The target is Mini-ribonuclease 3 from a Clostridia bacterium, possibly a single domain of it, with the sequence: MENKEINSLSPLVWAYLGDAVFELMVRAHLVRQGWQKLEDLHRQTTALVNAGAQADLLQSLHGFLSVDEEDLVRRGRNMKSQVPKNISMGEYRLSTGFEALLGYLYLSGKQERLAEIFAYLLEVRGHEK

The starting binder is a nanobody (VHH) with the sequence: QVQLVESGGGLVQAGGSLRLSCAASGILFKYYSMGWYRQAPGKERELVAGITEGRGNTYYADSVKGRFTISRDNAKNTVYLQMNSLKPEDTAVYYCAAEMNVVLPVRYWGQGTQVTVSS

Folding the sequences together gives this model.
């Protein structure tokens, strides 16, 4: 898609796509780490892709994102939508901002930047454990 | 800016050994699979050896198995190819590659280093 076309989409549409993008990134990573039991794969995936985990991951990107990327995150965070029952408004808005960033980068063909972001998130997560 | 810089190539007699090094910068090295490829004149670039991120599983082309060893040092952001029992058919430009599979494969290439094996 051309940038003009991507920019015409709602940030919620970017986040819709970013949800799938991030889940694929996480699932592929876990398989490559050698997780073999499906129950373990589901558990580990859910631990990383839930809204609270995404909100934490987004906050760990502080200082790593460009000005333009921070703007993408802010536009996703600022969208108004119904919050699911089990999630705080703050966590939901942060997770939407995170997913909007990833969805936009995917639509823009920024696979190298997606790889950089994902590697950084894996590094930060490893240190927090 | 991602850079992969190969070194250690040169001229060697058949039966000899060389050790190639590839220093990476601009990536979080430990999250990338690393590989060595080679290209002889008039031929397509072919995989010689690879080493995965994480567990560091290795794999080799049949033509080099038992003679070449790939290894990595994540602390030095460096991958190595130890080449023993070299043959004239090993003559090629050797390229380092870094790959991470996100949604689509992301791959970076080095500039290449010449290996020439004389009989």
């Amino acid at each position: 898609m051309e940038n003009k076309e991507i920019n015409s989409l709602s940030p919620l549409v970017w986040a819709y796509l970013g949800d799938a993008v991030f889940e694929l990134m996480v699932r592929a990573h876990l398989v490559r780490q050698g997780w073999q039991k499906l129950e373990d794969l589901h558990r580990q995936t859910t631990a990383l892709v839930n809204a609270g985990a995404q909100a934490d991951l987004l906050q760990s990107l502080h200082g790593f994102l460009s000005v333009d990327e921070e703007d993408l995150v802010r536009r996703g965070r600022n969208m108004k939508s119904q919050v699911p029952k089990n999630i705080s408004m703050g966590e939901y808005r942060l997770s939407t901002g995170f997913e909007a960033l990833l969805g936009y980068l995917y639509l823009s063909g920024k696979q190298e930047r997606l790889a950089e972001i994902f590697a950084y998130l894996l590094e930060v997560r490893g240190h927090e454990k | 800016q991602v850079q992969l810089v190969e070194s250690g190539g040169g001229l060697v007699q058949a039966g000899g050994s060389l050790r190639l090094s590839c220093a990476a910068s601009g990536i979080l090295f430990k999250y990338y699979s690393m590989g060595w490829y080679r290209q002889a004149p008039g031929k397509e670039r072919e995989l010689v050896a690879g080493i995965t991120e994480g567990r560091g599983n290795t794999y080799y082309a049949d033509s080099v198995k038992g003679r070449f060893t790939i290894s990595r040092d994540n602390a030095k952001n460096t991958v190595y190819l130890q080449m023993n029992s070299l043959k004239p058919e090993d003559t090629a430009v050797y390229y380092c590659a870094a790959e991470m599979n996100v949604v689509l494969p992301v791959r970076y290439w080095g500039q290449g280093t010449q290996v020439t094996v004389s009989s």

The site is a helical surface of the target, where the nonpolar L24, M25, L114, A115, F118, A119 and L122 lie alongside the charged R32, E112 and E123. The nanobody meets it with all three binding loops, CDR1, CDR2 and CDR3. Residues are numbered sequentially along each chain, not by an antibody scheme. Nothing here has been measured: structures and effects on binding are all computed predictions. Each variant is made from, and compared with, the best design so far, called the template.

The first variant carries L28P in CDR1, where the leucine rests against the target's A119 and Y120. It ranks lower than the template. The model cannot place this variant with confidence, so its contacts are unknown. Proline is shorter than leucine and restricts the backbone, and either property could disturb the fit of the loop.

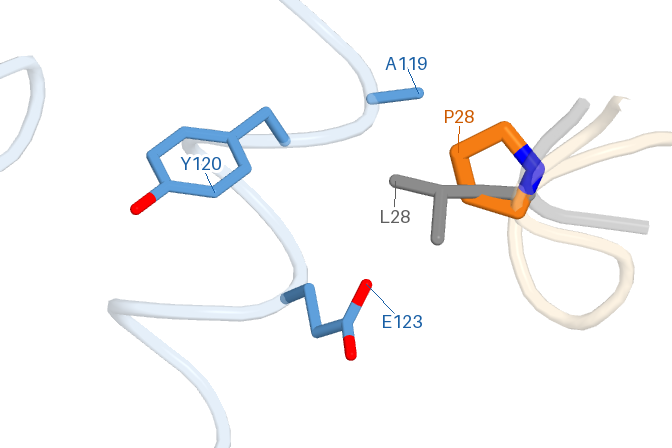
L28P beside target residues A119, Y120 and E123, with the old side chain in gray, the new one in orange and the target's residues in blue. Throughout, dashed lines are the polar contacts of just the one model drawn; the text goes by what most predictions agree on, which may be fewer bonds.

E53K reverses the charge of a CDR2 glutamate that forms a salt bridge with the target's R32. Predicted binding is reduced, and no reliable bound structure emerges. The likely cause is electrostatic, since an attractive pair would give way to neighboring positive charges.

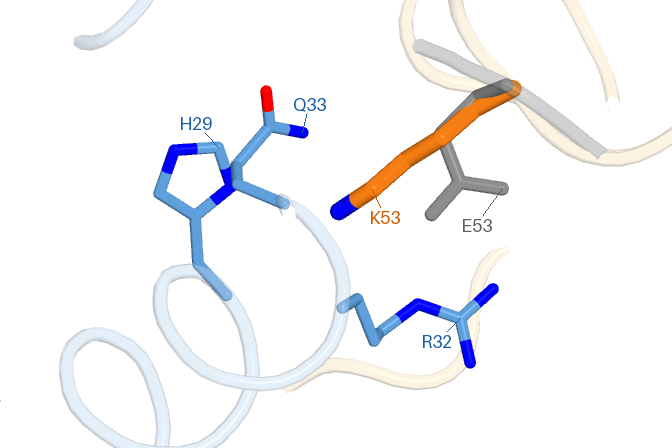
E53K, overlaid on the template's pose, with target residues H29, R32 and Q33.

In CDR3, V106K replaces a valine that touches the target's Q111, E112 and A115. The mutation is predicted to destabilize the complex, and the binder's position becomes uncertain. Although a lysine could in principle pair with that glutamate, exposed salt bridges often yield little, perhaps too little here to repay the loss of a compact nonpolar contact.

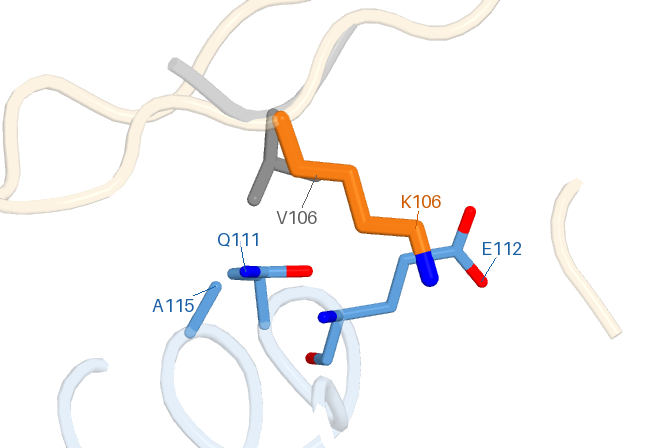
V106K, overlaid on the template's pose, with target residues Q111, E112 and A115.

Y32L alters a CDR1 tyrosine that only grazes the target's A115. The variant scores below the template and has no dependable docked arrangement. So marginal a contact does not explain the result, though the ring may help support the nanobody's own loops.

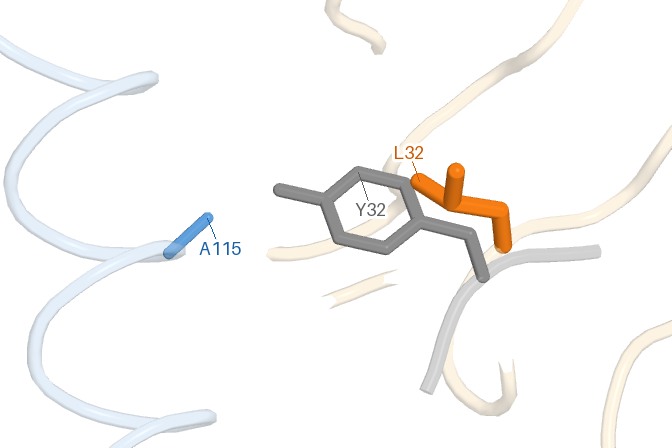
Y32L beside target residue A115.

Its CDR1 neighbor is changed in Y31R. This tyrosine lies against the target's A119, L122 and E123, and hydrogen-bonds to both the side chain and the backbone of E123. The variant ranks lower, with its contacts unresolved. Arginine would complement the glutamate's charge, but it probably cannot reproduce the ring's combination of flat packing surface and well-placed hydrogen bonding.

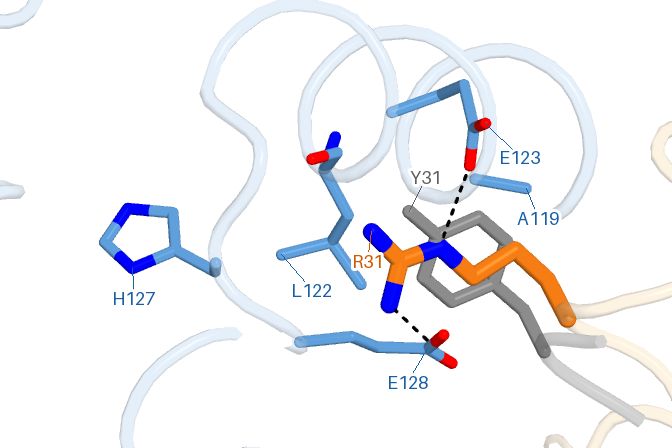
Y31R with target residues A119, L122, E123, H127 and E128.

Y31F+M100L removes the hydroxyl from the same tyrosine and also replaces a CDR3 methionine that contacts the target's A115, F118 and A119. Predicted binding is reduced, and the model settles on no trustworthy pose. Lost hydrogen bonding to the target's E123 may be responsible, or the branched leucine may fit less well than the flexible methionine. The two effects cannot be separated.

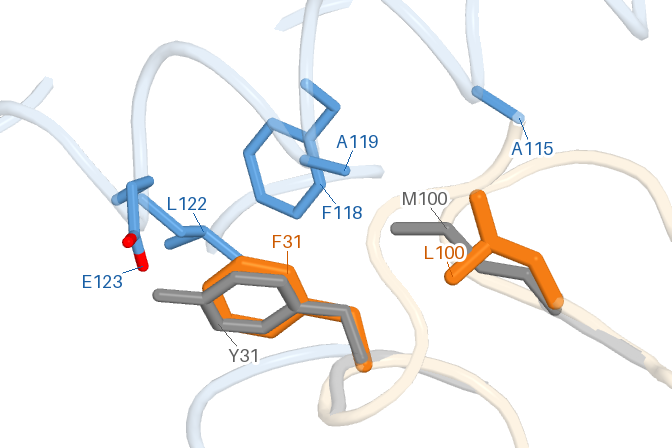
Y31F+M100L, overlaid on the template's pose, with target residues A115, F118, A119, L122 and E123.

L104H puts histidine in place of a CDR3 leucine that leans on the target's Q111. This variant scores below the template, which is still the starting design. Its binding geometry is uncertain, but a polar, planar ring may be a poor substitute for an aliphatic group next to the target's nonpolar patch.

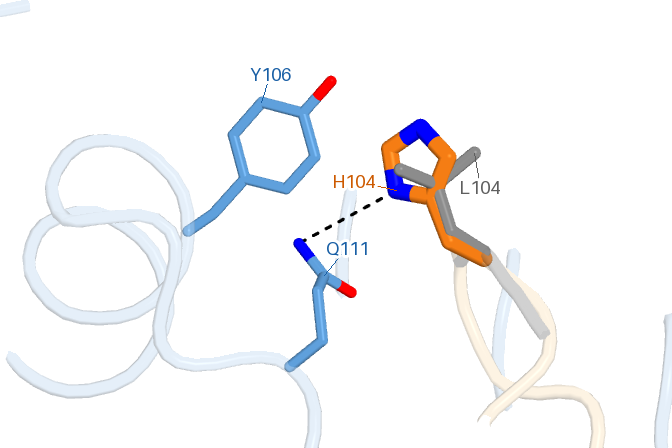
L104H with target residues Y106 and Q111.

V102Y enlarges a CDR3 valine that sits against the target's M25, L114 and A115. The mutation is predicted to stabilize the complex, and the variant becomes the template. The tyrosine still touches M25 on the target but trades L114 and A115 for A28, H29, R32 and F118. Its ring seems able to span helical surface that valine cannot reach. The rest of the loop adjusts: binder V103 picks up target M25 and binder L104 picks up target Y106, while binder M100 loses touch with target F118 and A119.

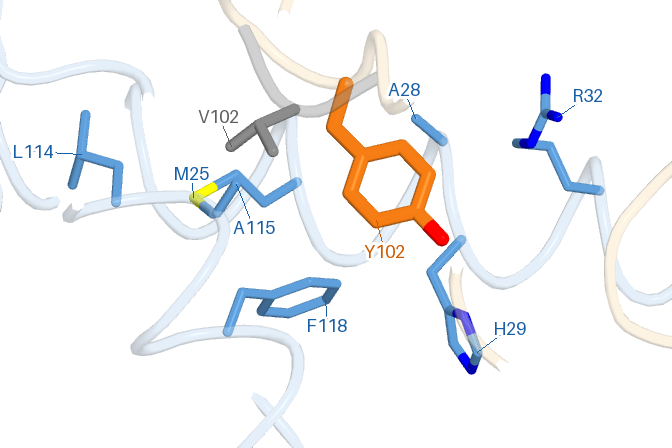
V102Y with target residues M25, A28, H29, R32, L114, A115 and F118.

M100F changes that methionine, whose contact with the target is now limited to A115. Predicted binding is improved, and the mutation is carried forward with V102Y. The phenylalanine retains target A115 and recovers target F118, which suggests that a rigid aromatic side chain fills this space better. The gain may also owe something to shifts nearby. Binder N101 now meets target R32, binder L104 leaves target Q111 for M25 and L114, and binder V103 gives up target M25 and Y106.

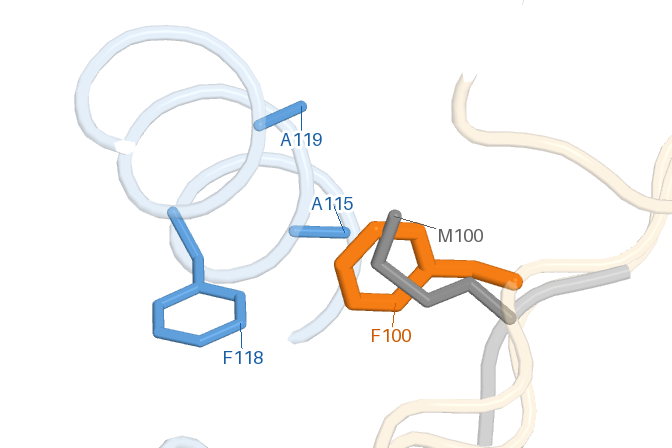
M100F with target residues A115, F118 and A119.

F100D+Y102L exchanges both of these rings. In the template, F100 lies on the target's A115 and F118, and Y102 now lies on the target's H29, R32, F118 and L122. The variant ranks far lower and cannot be positioned reliably. Aspartate would have to shed water to sit on a nonpolar surface, and leucine lacks the reach of tyrosine. Both are plausible costs, but their shares are unknown.

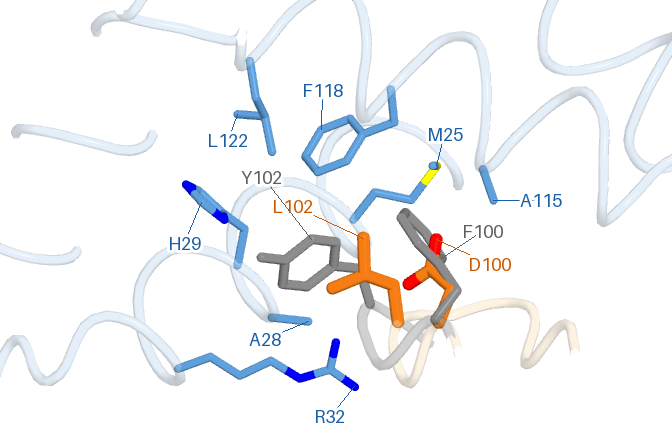
F100D+Y102L with target residues M25, A28, H29, R32, A115, F118 and L122.

V103I adds a methylene group to a CDR3 valine in contact with the target's L24. The variant scores above the template and takes its place. Isoleucine keeps that contact and extends to the target's A28. It preserves the branching of valine next to the backbone, so it probably fills a little more space without reshaping the loop.

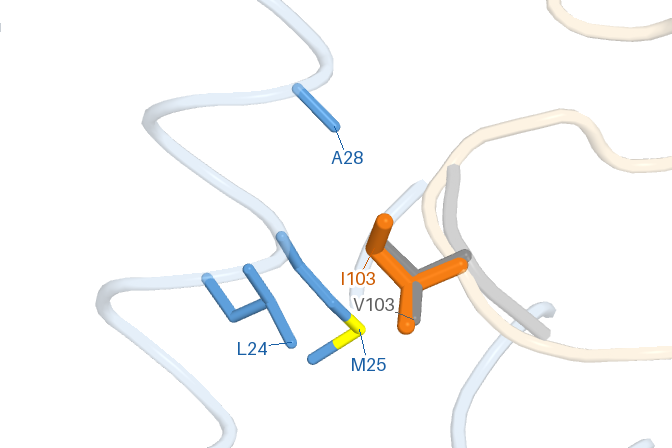
V103I with target residues L24, M25 and A28.

Y31R+Y102E introduces charges in CDR1 and CDR3. The binder's Y31 still rests on target A119, L122 and E123, with hydrogen bonding to E123, while its Y102 covers target H29, R32, F118 and L122. Predicted binding is greatly reduced, and no credible pose is found. Each new charge has a potential partner on the target, E123 for the arginine and R32 for the glutamate, yet such pairing apparently cannot replace the packing of the rings. Y31R was unfavorable alone in an earlier template, whereas the effect of Y102E is not isolated.

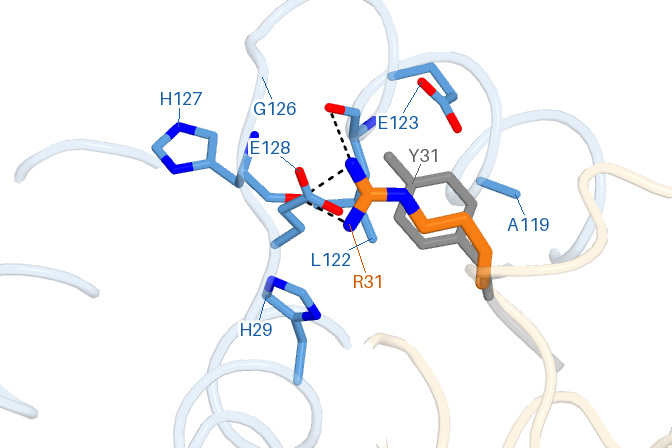
The Y31R mutation with target residues H29, A119, L122, E123, G126, H127 and E128.

E53R returns to the CDR2 glutamate, still salt-bridged to the target's R32. The variant scores far below the template, and its interface cannot be modelled with confidence. As with lysine at this position, the simplest reading is that the salt bridge is lost and repulsion takes its place. The remodelled CDR3 does not appear to make up for that.

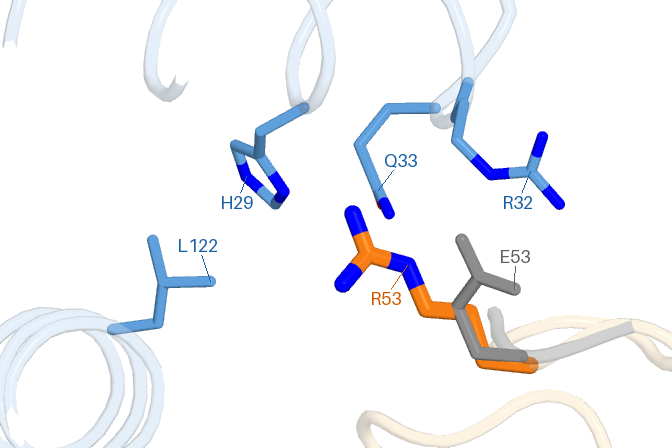
E53R, overlaid on the template's pose, with target residues H29, R32, Q33 and L122.

L28F places a ring where the CDR1 leucine touches the target's A119 and Y120. Predicted binding is essentially unchanged, and the template keeps its leucine. Phenylalanine maintains those contacts and reaches target E123. Hydrogen bonds also appear from binder Y31 to the backbone of target L122 and from binder Y102 to target H29. These additions bring no clear benefit, a reminder that a longer list of contacts need not mean a more stable complex.

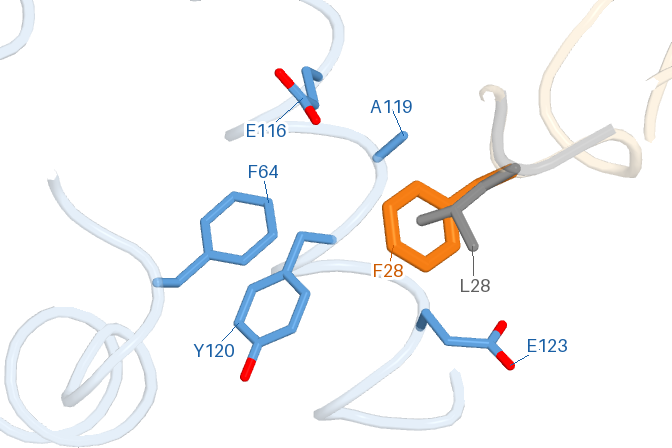
L28F with target residues F64, E116, A119, Y120 and E123.

N101P+L104I alters CDR3 at an asparagine that touches the target's R32 and a leucine that now touches the target's M25, L114 and A115. The pair is predicted to stabilize the complex greatly, and both mutations enter the template. Proline stays against target R32, while isoleucine keeps target M25 and exchanges L114 and A115 for Y106 and Q111. In addition, binder I103 gains target M25, and binder V106 regains target A115. Proline may hold the loop in a shape suited to the site, and the different branching of isoleucine may seat it better. Neither mutation is tested alone, so the credit belongs to the pair.

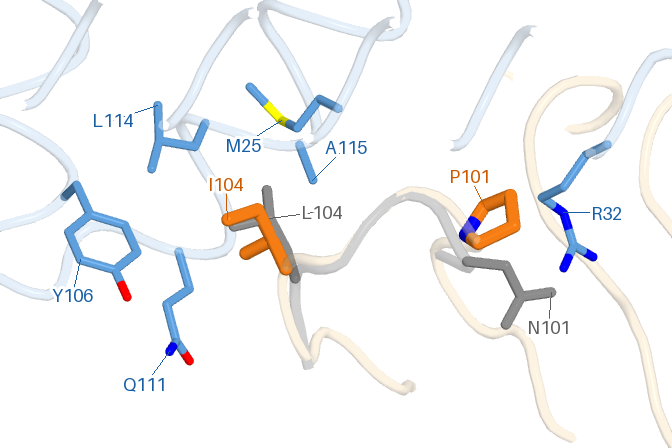
N101P+L104I with target residues M25, R32, Y106, Q111, L114 and A115.

The best design overall carries M100F+N101P+V102Y+V103I+L104I and ranks far higher than the starting nanobody, with a confidently predicted interface. Its sequence is: QVQLVESGGGLVQAGGSLRLSCAASGILFKYYSMGWYRQAPGKERELVAGITEGRGNTYYADSVKGRFTISRDNAKNTVYLQMNSLKPEDTAVYYCAAEFPYIIPVRYWGQGTQVTVSS

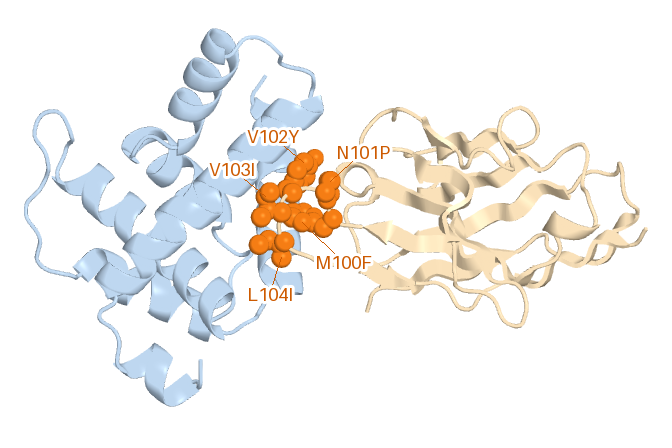
The final complex, with the target in pale blue, the binder in pale orange and the side chains that differ from the start as orange spheres.

The predictions favor a binder that lays a closely fitted, largely nonpolar CDR3 across the target's helices. Aromatic side chains suit binder positions 100 and 102, with phenylalanine on target A115 and F118, and tyrosine on target H29, R32, F118 and L122. Isoleucine at binder position 103 covers target L24, M25 and A28. Binder P101 and I104 are favored together, the proline against target R32 and the isoleucine against target M25, Y106 and Q111. The compact binder V106 continues this surface over target Q111, E112 and A115.

Around that core, the favored design keeps its polar contacts. Binder E53 pairs with target R32, which also forms a hydrogen bond with binder S33. Target E123 makes a salt bridge with binder K30 and hydrogen-bonds to binder Y31, whose ring supplies packing as well. Binder position 28 accepts leucine or phenylalanine about equally.

The predictions argue against a positive charge at binder positions 31, 53 or 106, and against proline at 28, leucine at 32 or histidine at 104. They also strongly disfavor the paired mutations that remove interface rings and introduce charge. On this surface, a nearby opposite charge appears to be a poor reason to give up a well-packed side chain.